The surface to be covered on Prp, a ribosomal processing cysteine protease from Caldicellulosiruptor, is built mainly from helices and neighbouring loops, and it mixes nonpolar, polar and charged side chains.

The target sequence is: MIEATFLKSRKKGYYKITVKGHSHFAPKGKDIVCSAVSSIVLANVNGCIEILKAEHLLEQKEGYLEFEVLNNNEEVTKGCSLLLQTACLALKEIESQYPKYVKVEVKEDEANI

The starting design, a 69-residue minibinder, is: DDDDDEELLALMLAAVQFAYFVKQRFSGGEHEEEARQAYEYVLRIVETGDARKIRRAFREALPLLARLQ

This is the structural model for those sequences.
Amino acid sequence: MIEATFLKSRKKGYYKITVKGHSHFAPKGKDIVCSAVSSIVLANVNGCIEILKAEHLLEQKEGYLEFEVLNNNEEVTKGCSLLLQTACLALKEIESQYPKYVKVEVKEDEANI
Amino acid sequence: DDDDDEELLALMLAAVQFAYFVKQRFSGGEHEEEARQAYEYVLRIVETGDARKIRRAFREALPLLARLQ
């Protein structure tokens, strides 16, 4: 199972994603669920890094990705929030079709909710 | 409202990105034309700006992914 957790706050919007595990939908190299999740997550995370030039923390290893947007100006912060929300909505649609293989959680950071 | 506008924009981007992924996944294969037509269909629905139609079009593209794997 792939588990994706998004954090959002009132100030930053969506600002962090953690992705861990493997879908086990099919053998490695033929796992289209794993490929779809990886493609969506990396496209949007790389958009934050390479296009928006966001200051960030990134940890990536086998079966684990953690990406966090740090303190940035308003334009970069809002752009990263949009890209991470985009990834979240796409993963939720995949979860709806493959609930045994993908789980998506959104947690709101308690600053003033 | 600004929050509703941002969510609609994110949904539109999600639908386009996913439809494009499906199109690329089947590019050059047996189902290439079907995947391309699904991509074009999703683009037309996204242009309506109707969140319910966009979510439905996204969901309709998912069975293609499952059927063609």

All structures here, and all gains or losses in binding, are computed rather than measured. Each variant is made from the template, meaning the best design so far. Residues belong to the binder unless marked as the target's.

## Variant 1: positions 49, 56 and 66

The first variant has arginine in place of Gly49 in a loop, with lysine in place of Arg56 and glutamate in place of Ala66 in helix 3. The starting design has no reliable placement on the target, so the old contacts are unknown. Carrying these mutations, the binder is predicted to attach far more firmly, and it becomes the template.

Glu66 rests against target Phe25 and Tyr98, while Arg49 and Lys56 make no lasting contact. Glu66 is thus a plausible contributor, but this variant cannot separate the three.

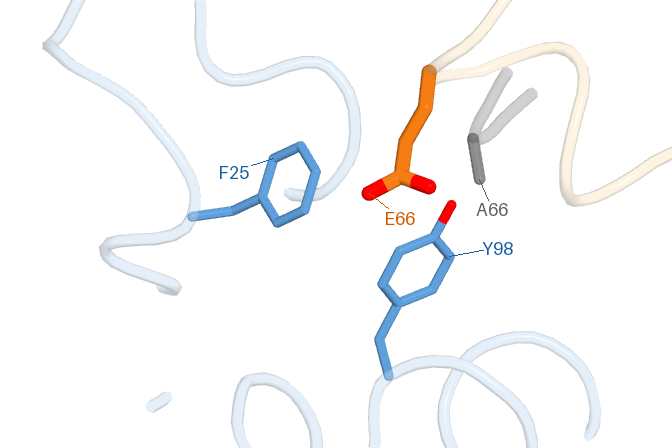
Glutamate (orange) in place of Ala66 (gray) is shown with target Phe25 and Tyr98 (blue). The close-ups each come from a single predicted structure, whose polar contacts are dashed; the text follows the consensus of the predictions, so the two can differ.

## Variant 2: positions 7, 13 and 21

Helix 1 receives methionine in place of Glu7, tyrosine in place of Leu13 and leucine in place of Phe21. Glu7 grazes target Gln85 and Leu89, Leu13 lies against target Leu82 and Thr86, and Phe21 covers target Ser35, Ala36 and Ser39. With these mutations, the modelled binder falls far short of the template, which is kept.

No dependable bound arrangement emerges. Reshaping two packed side chains may spoil the fit, though no single mutation can be blamed.

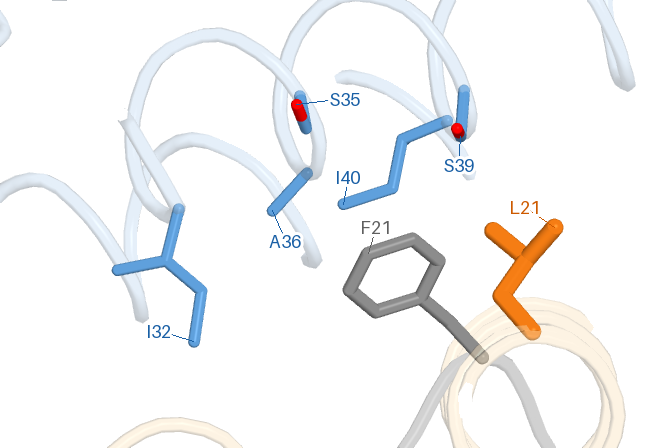
Leucine in place of Phe21 appears with target Ile32, Ser35, Ala36, Ser39 and Ile40.

## Variant 3: position 6

This variant has glutamine in place of Glu6, which only brushes target Leu82 and Gln85 from helix 1. Once glutamine is introduced, the design becomes a tighter binder in the prediction and takes over as template.

Gln6 hydrogen-bonds to target Ser81 and Gln85 and sits against target Ser81 and Leu82. An amide can donate hydrogen bonds as a carboxylate cannot, which probably explains the gain. Elsewhere, Ala10 meets target Thr86 and Pro63 leaves target Gln97.

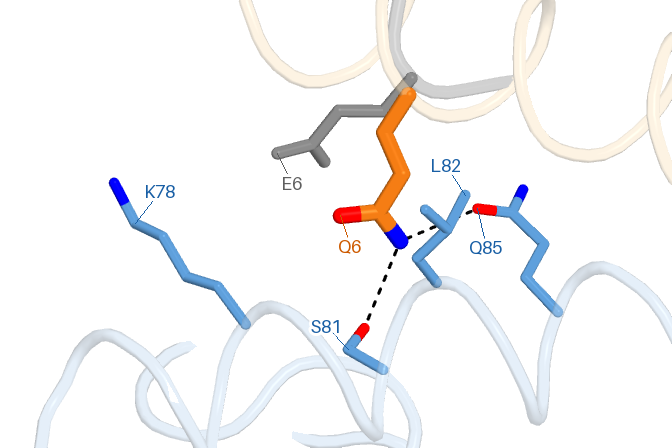
Glutamine in place of Glu6 is drawn with target Lys78, Ser81, Leu82 and Gln85.

## Variant 4: position 55

Helix 3 takes tyrosine in place of Arg55, which forms a salt bridge with target Glu93. The predicted interaction suffers greatly, and Arg55 stays.

The binder no longer settles in a definite position, perhaps because neutral tyrosine cannot supply arginine's attraction to the carboxylate.

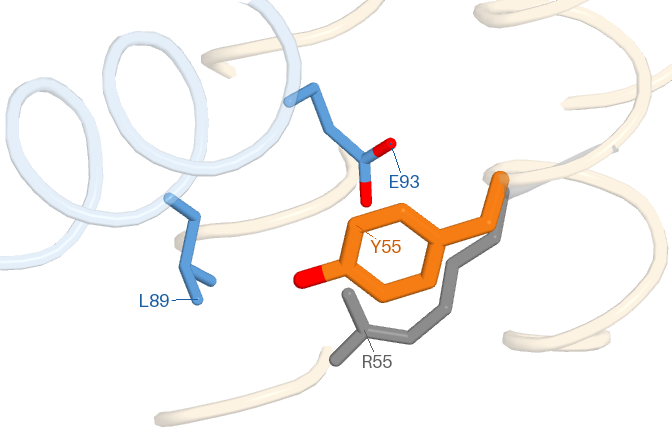
Tyrosine in place of Arg55 is overlaid on the template's pose, with target Leu89 and Glu93.

## Variant 5: position 21

Next comes glutamate in place of Phe21, whose ring covers target Ile32, Ser35, Ala36 and Ser39. Carrying glutamate, the binder is expected to attach far less firmly, so the mutation is dropped.

No reliable complex is found. Burying a charge against this uncharged patch would probably cost hydration with little in return.

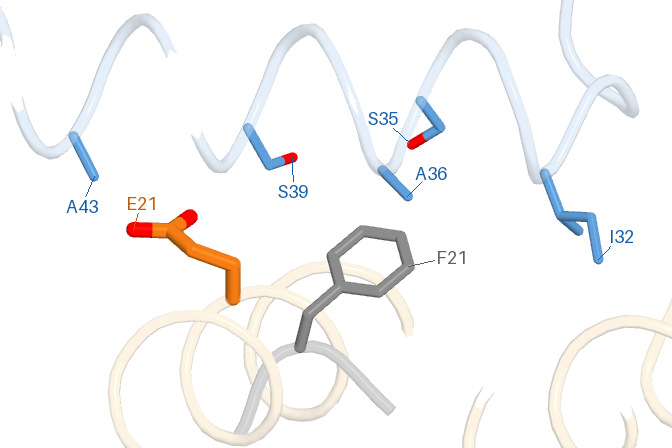
Glutamate in place of Phe21 appears with target Ile32, Ser35, Ala36, Ser39 and Ala43.

## Variant 6: positions 6, 58 and 65

This variant combines leucine in place of Gln6, tryptophan in place of Phe58 and valine in place of Leu65. Gln6 hydrogen-bonds to target Ser81 and Gln85, Phe58 contacts target Ala90 and Glu93, and Leu65 contacts target Ile32 and Tyr98. With all three present, the binder is predicted to underperform the template badly, and none is kept.

Its placement becomes uncertain. Lost hydrogen bonds, a bulkier ring and a shorter side chain could each contribute.

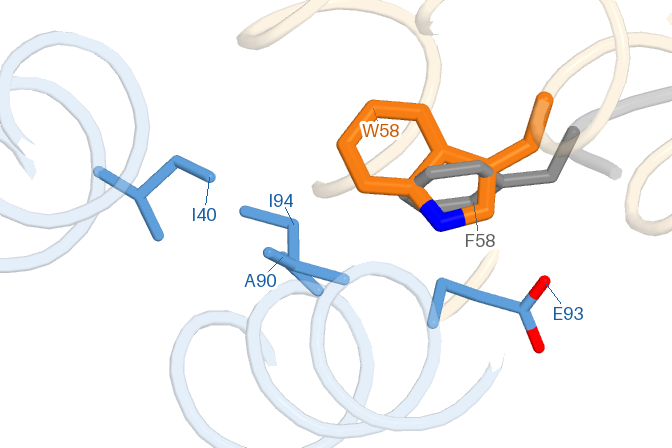
Tryptophan in place of Phe58 is shown with target Ile40, Ala90, Glu93 and Ile94.

## Variant 7: position 30

The mutation is proline in place of Glu30, a loop residue with no persistent target contact. Once proline is introduced, the design becomes a tighter binder by computation and is the new template.

Pro30 also stays clear of the target, yet Phe18 now reaches target Ile40, Arg59 forms a salt bridge with target Glu93, and Glu66 hydrogen-bonds to target Tyr98. Proline restricts the backbone and may help position the helices indirectly.

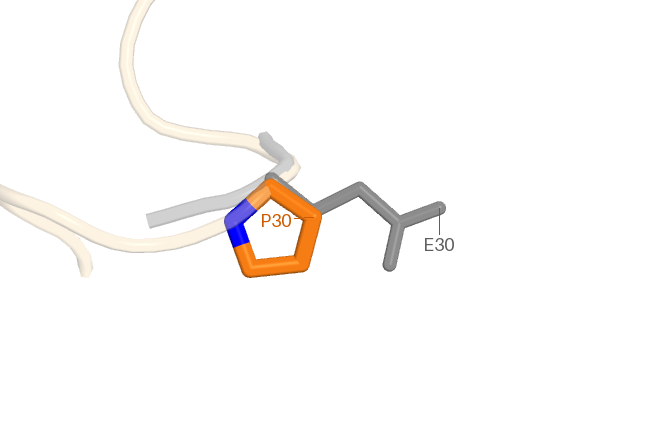
Proline in place of Glu30 is shown with no target residue near enough to draw.

## Variant 8: position 66

Here glutamine stands in place of Glu66, which lies against target Phe25 and Tyr98 and hydrogen-bonds to the latter. The modelled interaction suffers heavily, so Glu66 remains.

Gln66 still touches target Tyr98, but the hydrogen bond and the contact with target Phe25 disappear, and Phe18 leaves target Ile40. Since the side chains are similar in size, the carboxylate, a stronger hydrogen-bond acceptor, seems to matter.

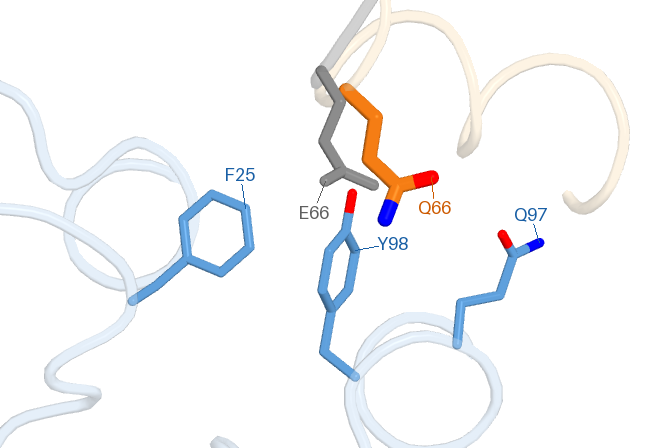
Glutamine in place of Glu66 appears with target Phe25, Gln97 and Tyr98.

## Variant 9: position 9

Helix 1 takes aspartate in place of Leu9, which just grazes target Leu82. Carrying aspartate, the binder is predicted to attach less firmly, and the template stands.

Asp9 makes the same faint contact, while Phe18 loses target Ile40. The local contacts explain little, but aspartate's low helix propensity may play a part.

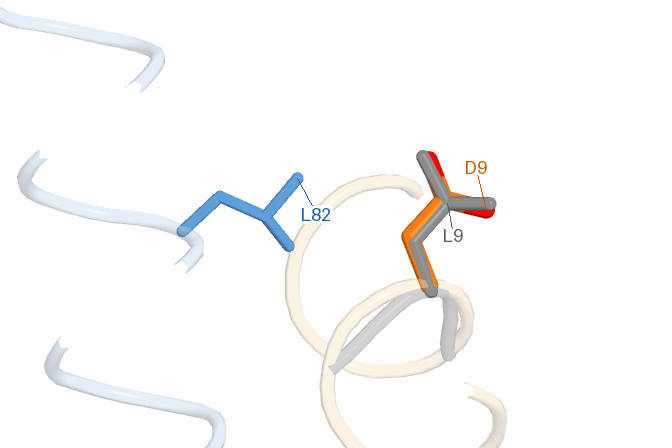
Aspartate in place of Leu9 is drawn with target Leu82.

## Variant 10: position 55

This variant has glutamate in place of Arg55, which in the current template only skims target Glu93. With glutamate there, the modelled binder trails far behind the template and is set aside.

It finds no dependable position, possibly through repulsion from target Glu93. Together with the tyrosine result, this suggests that positive charge helps here even without a steady salt bridge.

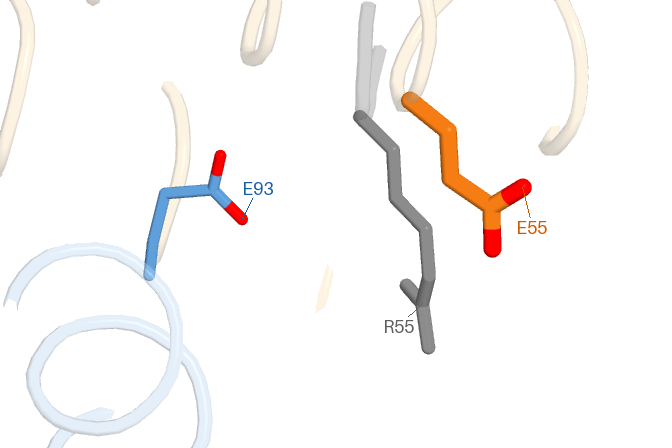
Glutamate in place of Arg55 is shown with target Glu93.

## Variant 11: positions 17, 21 and 59

The mutations are glycine in place of Gln17, tyrosine in place of Phe21 and glutamate in place of Arg59. Gln17 hydrogen-bonds to target Asn44, Phe21 covers the patch around target Ala36, and Arg59 pairs with target Glu93. Once these are introduced, the design becomes a far weaker binder in the prediction and is discarded.

No bound arrangement is well defined. Glycine cannot make the side-chain hydrogen bond, tyrosine adds a hydroxyl, and glutamate reverses a charge; any of these might be responsible.

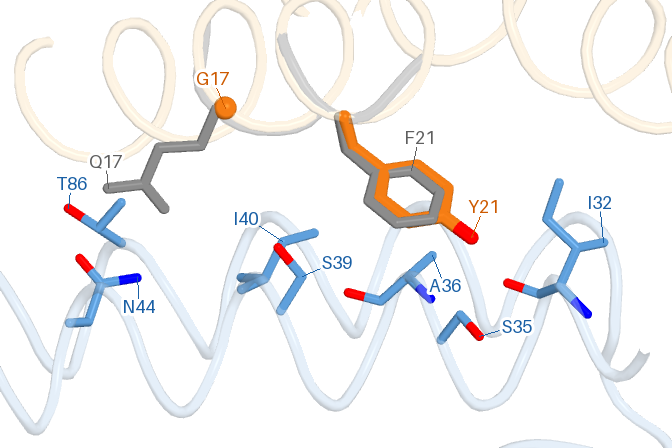
Tyrosine in place of Phe21 and glycine in place of Gln17 are overlaid on the template's pose, with target residues including Ile32, Ala36, Ser39 and Asn44.

## Variant 12: position 66

Alanine in place of Glu66 restores the starting residue opposite target Phe25 and Tyr98. The computed interaction suffers greatly, and glutamate is retained.

Ala66 scarcely reaches target Tyr98. Gln6, Phe18 and Leu65 lose packing against target Ser81, Ile40 and Tyr98, respectively, although Leu9 gains target Leu82 and Arg55 bridges to target Glu93. This isolated reversal supports a role for Glu66 in the first variant's gain.

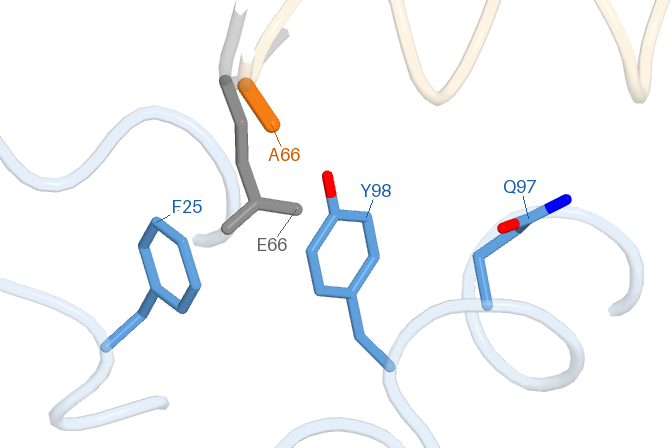
Alanine in place of Glu66 appears with target Phe25, Gln97 and Tyr98.

## Variant 13: position 26

Helix 1 receives valine in place of Phe26, which lightly touches target Ile32. Carrying valine, the binder is expected to attach much less firmly, so Phe26 stays.

Val26 has no lasting target contact, and Gln6, Ala14 and Phe21 lose packing against target Ser81, Leu89 and Ile32, respectively. New contacts from Leu9, Arg59 and Glu66 do not compensate. Such scattered changes suggest that Phe26 supports the binder's own shape.

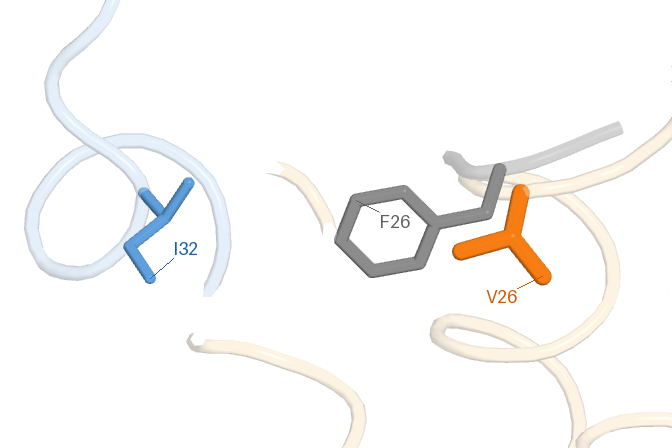
Valine in place of Phe26 is drawn with target Ile32.

## Variant 14: position 21

This variant has isoleucine in place of Phe21, the ring spanning target Ile32, Ser35, Ala36 and Ser39. With isoleucine there, the binder is predicted to underperform the template by a wide margin and is not kept.

Ile21 contacts only target Ser39 and Ile40, and Phe18 loses the latter. Leu9 gains target Leu82, and Arg59 a backbone hydrogen bond with target Gln97. Hydrophobicity alone seems insufficient without the ring's reach.

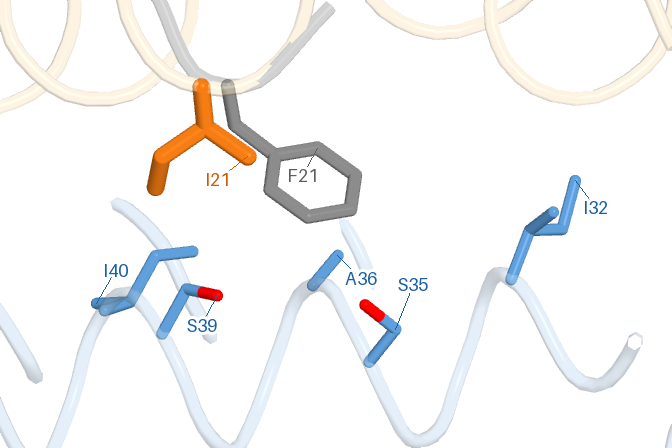
Isoleucine in place of Phe21 is shown with target Ile32, Ser35, Ala36, Ser39 and Ile40.

## Variant 15: positions 18, 21 and 25

Helix 1 takes alanine in place of Phe18 and tyrosine in place of both Phe21 and Arg25. Phe18 contacts target Ile40 and Ile94, while Phe21 and Arg25 share target Ile32. The predicted interaction suffers severely, leaving the template unchanged.

The binder cannot be placed reliably. Lost nonpolar bulk or poorly accommodated tyrosines could be the cause, but their effects cannot be separated.

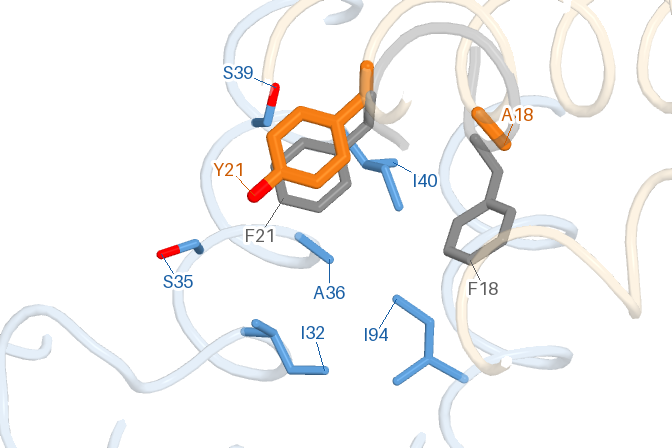
Tyrosine in place of Phe21 and alanine in place of Phe18 appear with target residues including Ile32, Ala36, Ile40 and Ile94.

## Variant 16: position 6

Glutamate returns in place of Gln6, which hydrogen-bonds to target Gln85 and to the side chain and backbone of target Ser81. Once it is introduced, the modelled design becomes a weaker binder, and Gln6 is kept.

Glu6 merely brushes target Leu82 and Gln85. Leu9 gains target Leu82, but Phe18 loses target Ile40 and Glu66 its hydrogen bond to target Tyr98. The result again points to a need for a donor at position 6.

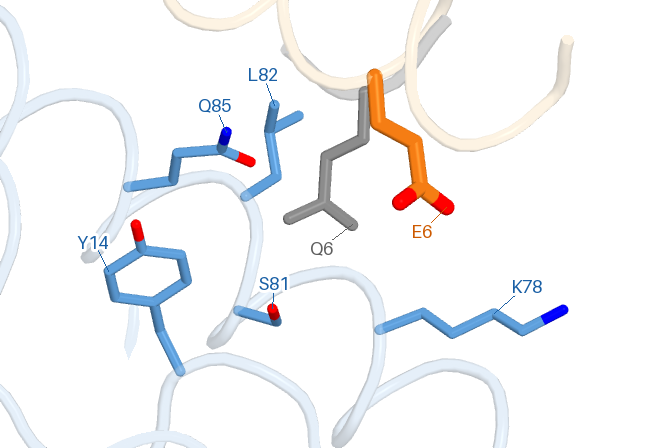
Glutamate in place of Gln6 is drawn with target Tyr14, Lys78, Ser81, Leu82 and Gln85.

## Variant 17: position 21

Leucine in place of Phe21 now comes alone, at the patch running from target Ile32 to Ser39. Carrying leucine, the binder is predicted to attach far less firmly, and the template holds.

Leu21 retains only target Ser39. Ala14, Phe18 and Arg25 also lose contacts, while Arg59 and Leu62 gain them. As with isoleucine, a branched side chain seems unable to cover these mostly small target residues as a flat ring does.

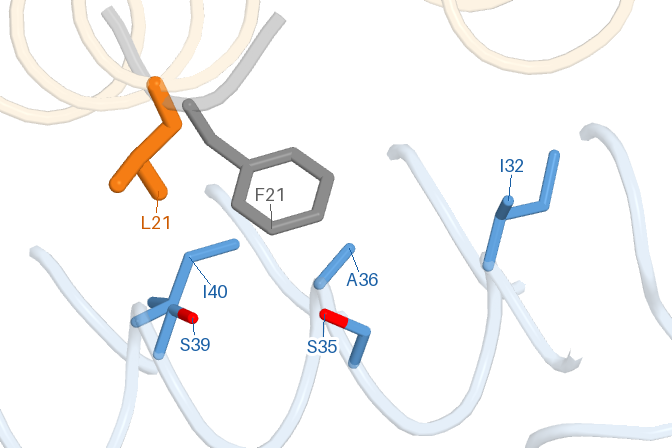
Leucine in place of Phe21 is shown with target Ile32, Ser35, Ala36, Ser39 and Ile40.

## Variant 18: position 7

Here lysine stands in place of Glu7, which grazes target Gln85 and Leu89. With lysine present, the binder's computed attachment falls far below the template's, so Glu7 remains.

Lys7 makes the same slight contacts, but Gln6 loses its packing against target Ser81 and its hydrogen bond to target Gln85, and Ala14 leaves target Leu89. The charge reversal may shift helix 1, though the contacts at position 7 do not show why.

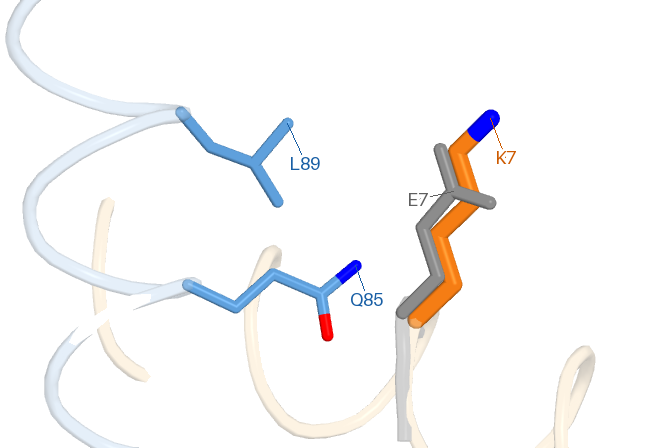
Lysine in place of Glu7 appears with target Gln85 and Leu89.

## Variant 19: position 66

This variant has methionine in place of Glu66, the neighbour of target Phe25 and hydrogen-bond partner of target Tyr98. Once methionine is introduced, the design is expected to be a much weaker binder, and it is not adopted.

Met66 lies against target Phe25, Ile32 and Tyr98 without the hydrogen bond. Arg59, Leu62 and Pro63 gain contacts, while Ala14, Phe18 and Leu65 lose them. Added packing apparently cannot replace the carboxylate, which glutamine and alanine also lack.

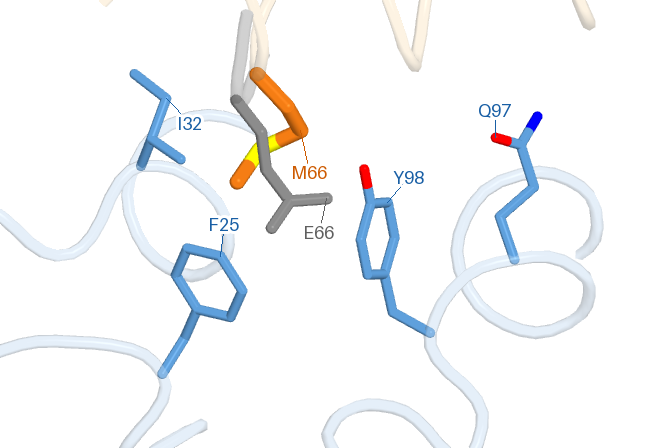
Methionine in place of Glu66 is drawn with target Phe25, Ile32, Gln97 and Tyr98.

## What the target favors

The best design is variant 7, which carries Gln6, Pro30, Arg49, Lys56 and Glu66 and is predicted to bind far better than the start, with a well-defined interface.

Its sequence is: DDDDDQELLALMLAAVQFAYFVKQRFSGGPHEEEARQAYEYVLRIVETRDARKIRKAFREALPLLERLQ

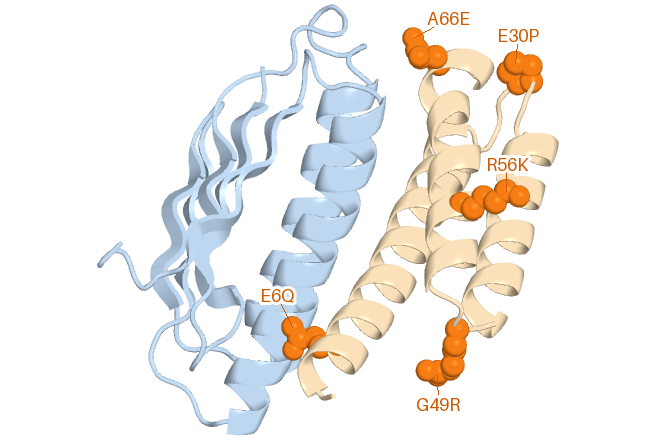
The whole complex shows the target in pale blue, the binder in pale orange, and side chains that differ from the start as orange spheres.

The predictions favor a largely nonpolar face formed by helices 1 and 3. Phenylalanine is preferred at position 21, over target Ile32, Ser35, Ala36 and Ser39. Ala10, Leu13 and Ala14 follow the target helix bearing Thr86, Phe18 meets target Ile40 and Ile94, and Phe58, Leu62 and Leu65 extend the packing from target Ala90 to Tyr98, although none of these supporting residues is tested alone.

Around that face, the predictions favor specific polar partners: glutamine at 6 for target Ser81 and Gln85, glutamate at 66 for target Tyr98, and arginine at 55 near target Glu93. Arg59 pairs with that same glutamate and Gln17 with target Asn44, but their individual worth is unresolved. Pro30, Phe26, Leu9 and Glu7 are also preferred despite little or no target contact.

The changes to avoid, by these predictions, are aliphatic or acidic residues at 21, loss of the carboxylate at 66, loss of positive charge at 55, acidic residues at 6 or 9, lysine at 7 and valine at 26.